# Nanobody mutations against an Aquimarina HPF/RaiA family ribosome-associated protein

Target, the Aquimarina HPF/RaiA family protein (possibly one domain of it): MEIIFEYHNARSNGYVSSMATKKLKRLIRKYPFIIKSYVFFKEELSLKEKGRGYICGIRLSSPGPLLYASSHNSDLLSALNETIKSLKTQLNKRKSLLHNG

Starting nanobody, numbered sequentially along the chain: QVQLVESGGGLVQAGGSLRLSCAASESLSSFYAMGWFRQAPGPEREFVATINLEDGSLYYRNSVKGRFTISRDNAKNTVYLQMNNMKPEDTAVYYCAALGDSPSNSDTVYWYWGQGTQVTVSS

Co-folded model of the target and the binder:
């Protein structure tokens, strides 16, 4: 599967990117109609003092409306986990429209 | 090296039927999923139908539900797409695809692609 990582005003983080890859592997195995993922990481300095300066957004290729989620958190891994949770909810809803069994 | 070979494409009149076959060079148990994508003139391949080989779930693009049926034959390492009541909008190159571990990194997944077979539906 093609995963495109973008870092906006944030240092690249090999551990978080590796975790994103593993979590996306689990999603794609369950929903085998996704062929491409775009993962976006950002540090927002204006939010860091409020403990919410880390942003993760993920867009998945899928038939129908765009599958996208994003979240803010105190660190990139927490933002990633929250974003993945939101995508799972959207994919479960989309599953009933695509699934024939 | 994984190889996927499509067959069964061709020209059909609207309302007609075709059956595509995809023979894999490995056991189907080597993959998490298999199925079909298609590309009309334009930049991206679109999902048509897949089967989750781990749990047997079937997924269809909404516009083909009720007309297309995906199936498998494990003994022949083959996946089929039965296409009935075909429409001109179904005209495309159809690609067999299989989802497995990346050859360079087992922490990632990789879509293996066949070479494609042309399907043309005339009005």

All structures and outcomes here are computed predictions, and none was tested experimentally.

## Glu54 to Asp, Tyr110 to Thr

The first mutant had aspartate in place of the nanobody's Glu54 and threonine in place of Tyr110; relative to the starting design, predicted binding deteriorated. The shorter CDR2 acid kept its salt bridge to target Arg29, and CDR3 position 110 still only grazed target Met1. Nanobody Ser57 lost its hydrogen bond to target His99, but the contacts offered no firm explanation.

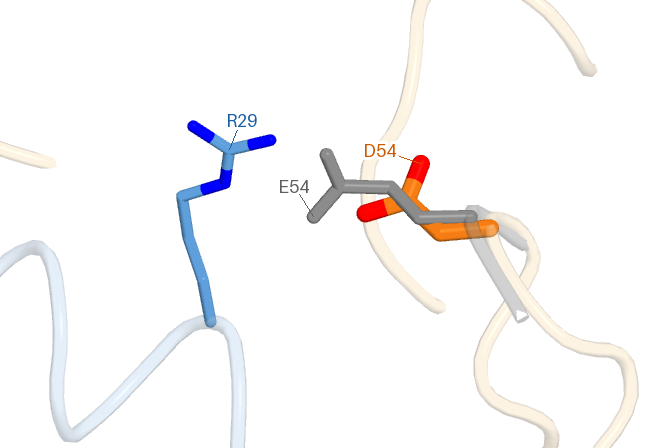
Aspartate in place of Glu54 beside Arg29, with the old side chain gray, the new one orange and target residues blue. Here and below, any dashes link polar atoms that lie close in one sampled model; the discussion ignores those that don't recur across predictions.

## Tyr32 to Phe, Leu99 to Tyr

With phenylalanine in place of Tyr32 and tyrosine in place of Leu99, the target was predicted to be engaged far worse than by the incumbent, still the starting design. No reliable complex emerged. CDR1's Tyr32 had rested against target Lys25 and Arg29, and CDR3's Leu99 against target Ile28. Either the missing hydroxyl or the added ring could have been responsible.

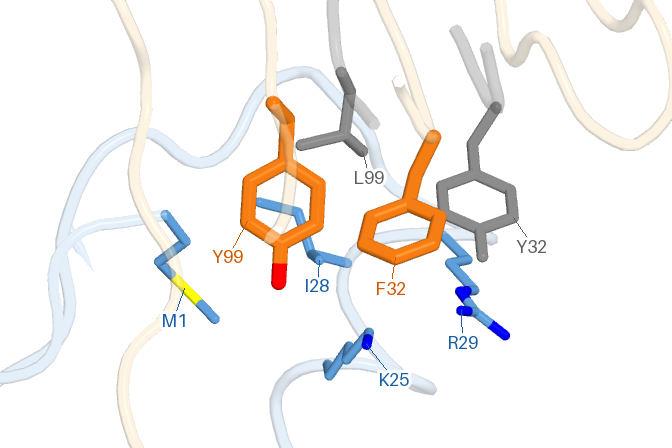
Phenylalanine at 32 and tyrosine at 99, with target Lys25, Ile28 and Arg29.

## Tyr32 to Ser, Ser106 to Gly

As for serine in place of Tyr32 and glycine in place of Ser106, predicted binding suffered badly, and the nanobody's placement became uncertain. Serine lacked the ring that had covered target Lys25 and Arg29. CDR3's Ser106 had bonded to Lys25 through its backbone, which glycine may have made too flexible.

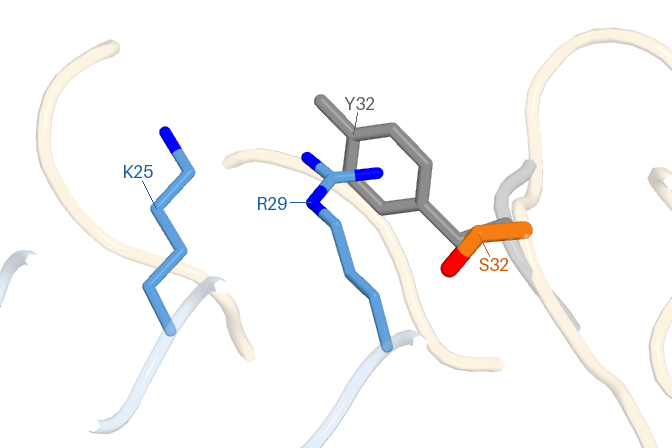
Serine in place of Tyr32, with target Lys25 and Arg29.

## Tyr59 to Phe, Tyr110 to Met

This mutant had phenylalanine in place of Tyr59 and methionine in place of Tyr110; relative to the incumbent, predicted binding improved. Without its hydroxyl, the CDR2 ring gave up a hydrogen bond to the target's Lys30 backbone. It stayed against target Pro32, Phe33 and Leu98, left Lys95 and His99, and picked up Tyr31, a largely hydrophobic setting that plausibly suited phenylalanine.

The neighboring backbone pairing slid along the target, nanobody Leu58 switching from Asn100 to His99 and nanobody Tyr60 from Leu98 to Leu97. Met110 hardly reached the target. Neither mutation was tested alone, and both were carried forward.

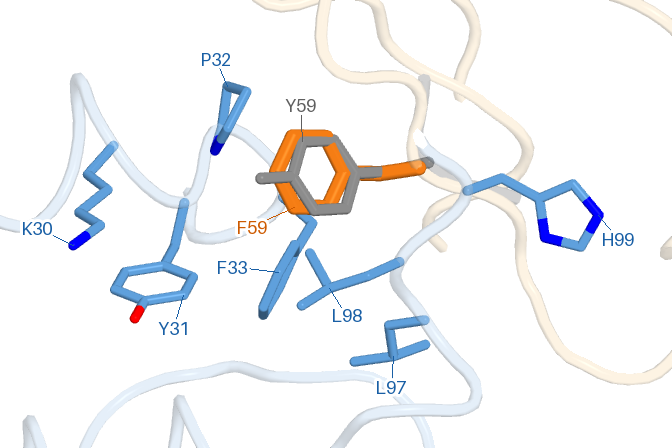
Phenylalanine in place of Tyr59, with target Lys30, Tyr31, Pro32, Phe33 and Leu98.

## Leu99 to Phe, Asp101 to Gln

With phenylalanine in place of Leu99 and glutamine in place of Asp101, modelled engagement was far worse than the incumbent's, with no dependable binding geometry. Leu99 had been nestled against target Ile28 and Arg29, where a rigid ring may have fitted poorly. Neutral glutamine also could not reproduce the salt bridge from CDR3's Asp101 to target Lys25.

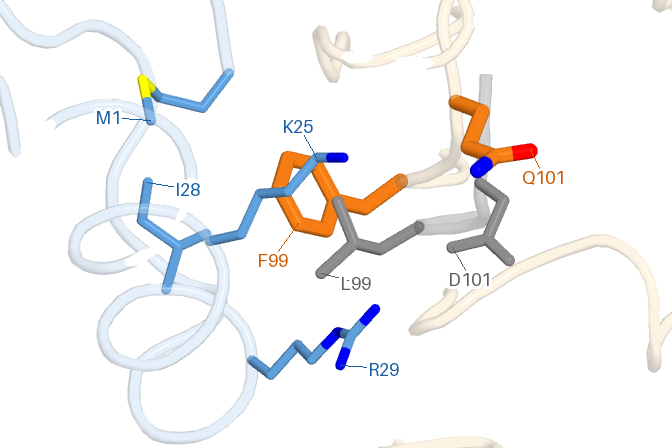
Phenylalanine at 99 and glutamine at 101, with target Lys25, Ile28 and Arg29.

## Glu54 to Asp, Leu58 to Ile

For aspartate in place of Glu54 and isoleucine in place of Leu58, predicted binding fell sharply and the complex was left unresolved. Glu54 had paired with target Arg29, while Leu58 had bonded to the target's His99 backbone and touched Gly101. Branching close to the main chain might have disturbed that pairing, though Asp54 had also appeared in an earlier setback.

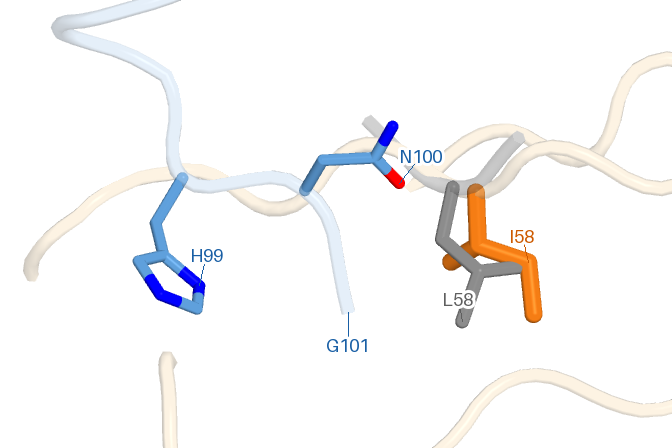
Isoleucine in place of Leu58, with target His99, Asn100 and Gly101.

## Leu99 to Tyr, Asp101 to Trp

Next came tyrosine in place of Leu99 and tryptophan in place of Asp101; against the incumbent, predicted binding deteriorated greatly. The nanobody could not be placed with confidence. The mutations removed the acid facing target Lys25 and added bulky rings near target Ile28 and Arg29, so lost charge pairing and crowding were both plausible causes.

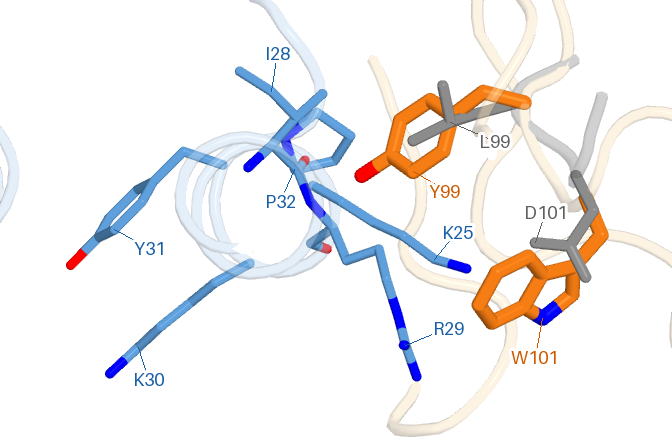
Tyrosine at 99 and tryptophan at 101, overlaid on the earlier design's pose near target Lys25, Ile28 and Arg29.

## Ser57 to Thr, Val109 to Trp

With threonine in place of Ser57 and tryptophan in place of Val109, the target was expected to be engaged far worse, and no convincing arrangement was found. CDR2's Ser57 had no stable contact in the incumbent. Suspicion therefore leaned toward CDR3, where tryptophan may have been too large for a spot in which valine had touched target Lys25 and bonded to the target's Met1 backbone.

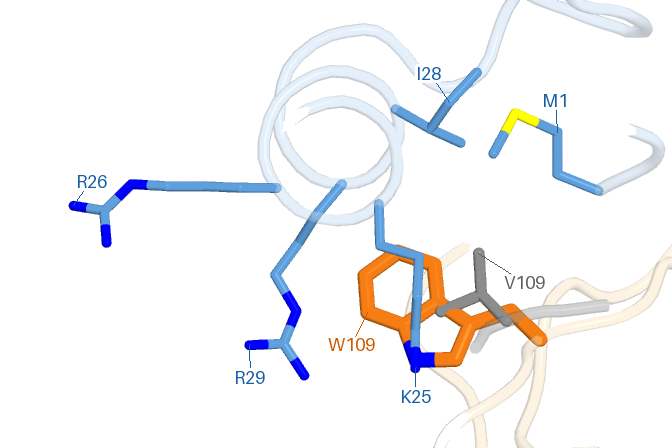
Tryptophan in place of Val109, with target Met1, Lys25 and Ile28.

## Leu58 to Arg, Leu99 to Arg

In the case of arginine in place of both Leu58 and Leu99, predicted binding improved over the incumbent. Arg99 left target Arg29 but kept the contact with Ile28, adding a salt bridge to target Glu2 and hydrogen bonds to the backbone of target Ile34 and Ile35. A flexible stem with a charged tip apparently suited this partly greasy, partly polar site.

Arg58 bonded through its backbone to target Asn100 instead of His99, and nanobody Tyr60 returned to target Leu98, restoring the original pairing. Phe59 regained target Lys95 and His99 but lost Tyr31. Arg99 showed the clearer gain in contacts, although the credit could not be divided. Both arginines joined Phe59 and Met110 in the new incumbent.

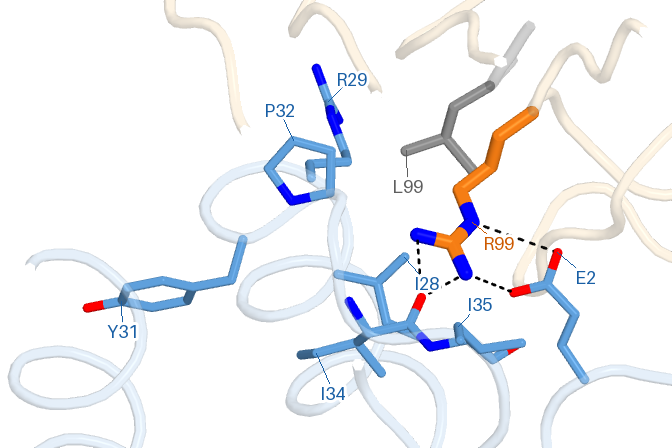
Arginine in place of Leu99, with target Glu2, Ile28, Ile34 and Ile35.

## Asp101 to Tyr, Ser106 to Thr

This mutant carried tyrosine in place of Asp101 and threonine in place of Ser106; predicted binding dropped far below the incumbent's, without a trustworthy pose. Both original residues had held target Lys25, by a salt bridge and a backbone hydrogen bond respectively. Losing the acid was a likely contributor, as in the other Asp101 mutants.

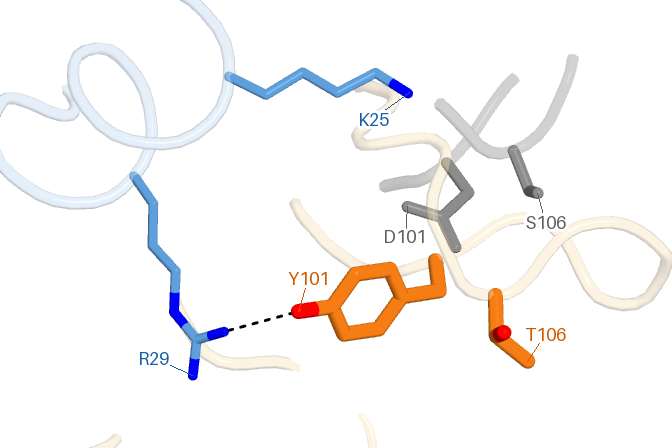
Tyrosine at 101 and threonine at 106, with target Lys25 and Arg29.

## Tyr32 to Asp, Met110 to Ile

With aspartate in place of Tyr32 and isoleucine in place of Met110, computed engagement was far worse than the incumbent's. Tyr32 had hydrogen-bonded to target Lys25 and lain against both it and Arg29. Aspartate only touched Arg29, forming no salt bridge despite its basic neighbors. Nanobody Arg99 also lost its links to target Glu2 and Ile35. New contacts, including Ile110 against target Met1 and Glu2, evidently did not compensate.

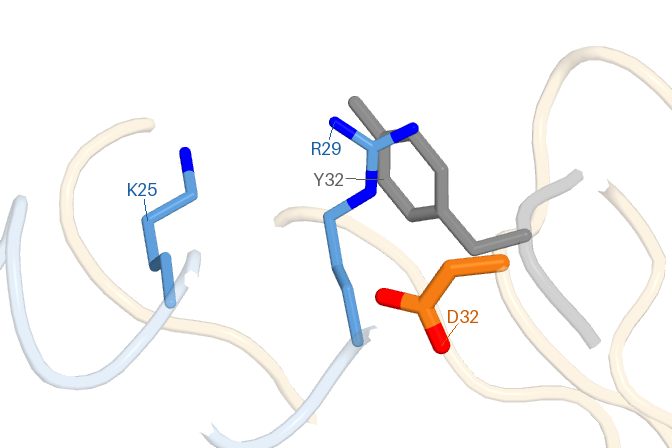
Aspartate in place of Tyr32, with target Lys25 and Arg29.

## Thr50 to Ser, Arg58 to Ile

Turning to serine in place of Thr50 and isoleucine in place of Arg58, predicted binding suffered heavily, and the docking became unreliable. CDR2's Thr50 had leaned on target Pro32 and hydrogen-bonded to its backbone; serine kept the hydroxyl but lacked the methyl. Isoleucine may again have hindered backbone pairing at 58, here with target Asn100.

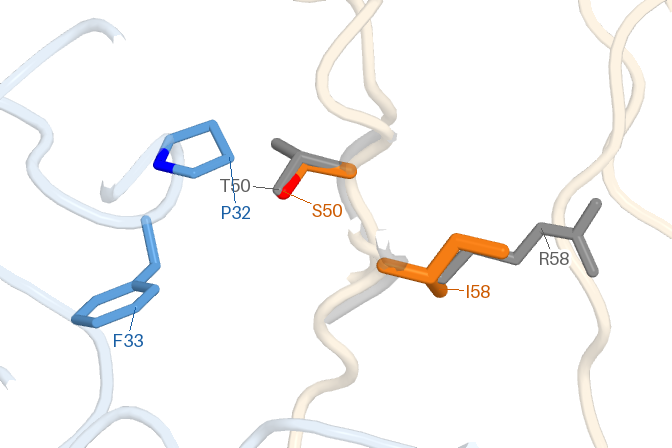
Serine at 50 and isoleucine at 58, overlaid on the earlier design's pose with target Pro32 and Phe33.

## Arg99 to Trp, Trp111 to Gln

Here tryptophan stood in place of Arg99 and glutamine in place of Trp111; relative to the incumbent, predicted binding deteriorated severely. No well-defined complex remained. Both original CDR3 residues had gripped target Glu2 and the Ile35 backbone, so the mutations removed the positive charge and the indole serving the same patch.

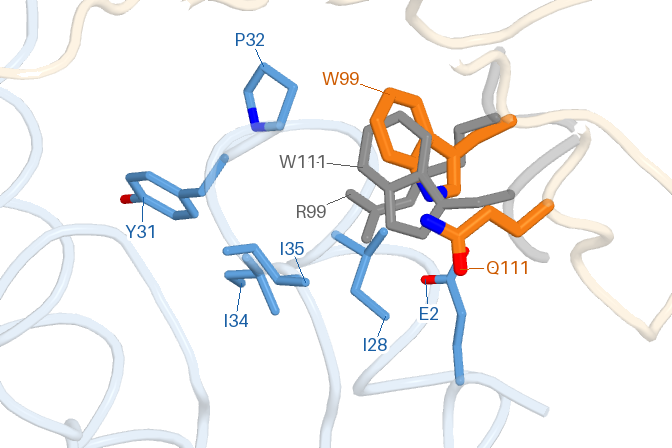
Tryptophan at 99 and glutamine at 111, overlaid on the earlier design's pose with target Glu2, Ile34 and Ile35.

## Val109 to Ile, Met110 to Ile

With isoleucine in place of both Val109 and Met110, the target was predicted to be engaged about as well as by the incumbent, which was retained. Ile109 met target Lys25 and Ile28 just as valine had, while Ile110 made somewhat fuller contact with target Glu2. This tolerance of Ile110 suggested that Asp32 had driven the earlier loss when those two were combined.

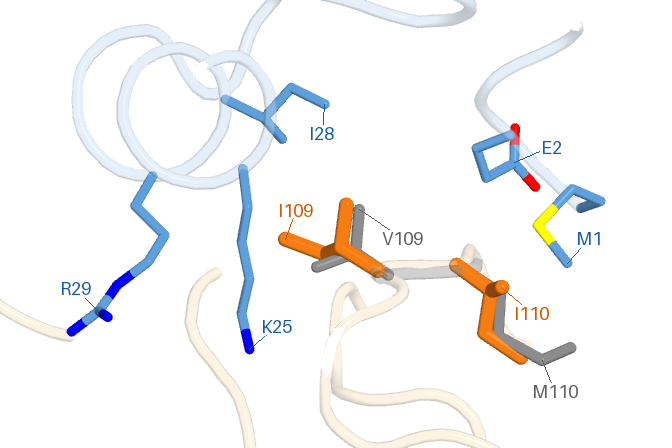
Isoleucines at 109 and 110, with target Met1, Glu2, Lys25 and Ile28.

## Asn52 to Gln, Ser57 to Ala

As to glutamine in place of Asn52 and alanine in place of Ser57, predicted binding suffered greatly, leaving the pose in doubt. CDR2's Asn52 had hydrogen-bonded to the target's Arg29 backbone, and a longer amide may have overshot it. Ser57 had merely brushed target His99, making it the less obvious suspect.

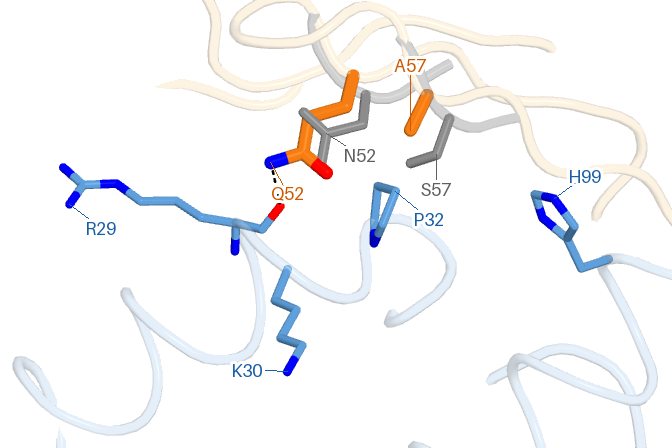
Glutamine at 52 and alanine at 57, with target Arg29, Pro32 and His99.

## Asn52 to Tyr, Trp111 to His

This mutant had tyrosine in place of Asn52 and histidine in place of Trp111; predicted binding was far poorer than the incumbent's, with no credible placement. Tyrosine was probably too bulky to copy asparagine's bond to the target's Arg29 backbone, and histidine may have been too small to span target Glu2 and Ile35.

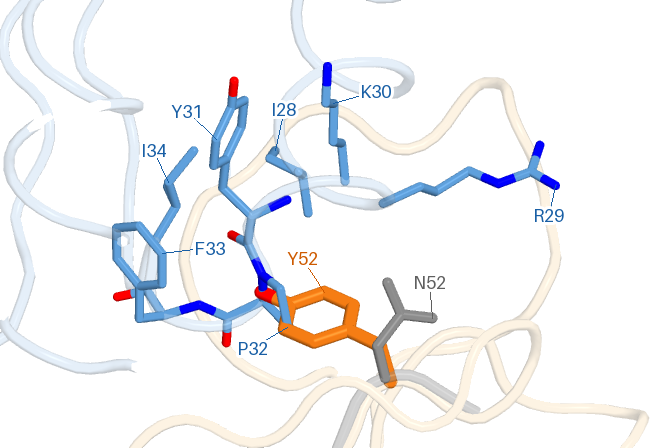
Tyrosine in place of Asn52, overlaid on the earlier design's pose with target Arg29, Lys30 and Pro32.

## The final design and what the target wants

The best design carried Arg58, Phe59, Arg99 and Met110. It had a confidently modelled interface and was predicted to bind far better than the starting nanobody.

Final sequence: QVQLVESGGGLVQAGGSLRLSCAASESLSSFYAMGWFRQAPGPEREFVATINLEDGSRFYRNSVKGRFTISRDNAKNTVYLQMNNMKPEDTAVYYCAARGDSPSNSDTVMWYWGQGTQVTVSS

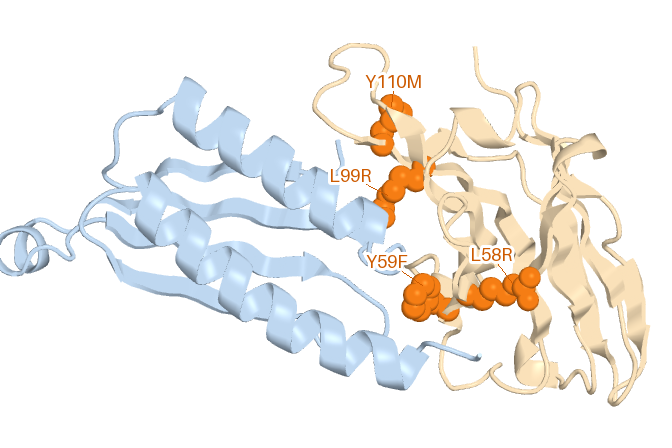
The final complex, with the target pale blue, the nanobody pale orange and side chains that differ from the start as orange spheres.

The predictions favored nanobody Tyr32 and acids at 54 and 101 facing the target's basic helix at Lys25 and Arg29, with glutamate preferred at 54. Nearby, they favored short polar residues at 50, 52 and 106, and valine or isoleucine at 109. Around target Pro32 and Phe33 they favored hydrophobic rings, Phe59 and the untouched framework Phe47, with Arg58 and Tyr60 pairing along the backbone of the target's tail. Target Glu2 and Ile35 were best served by Arg99 and Trp111, with framework Phe37 also covering Ile35. Position 110 appeared more forgiving.

Since every mutation came with a partner, individual preferences remained inferences. Still, the predictions argued against aromatics at 99, isoleucine at 58, tryptophan at 109, longer side chains at 52, and replacing Tyr32, Asp101 or Trp111.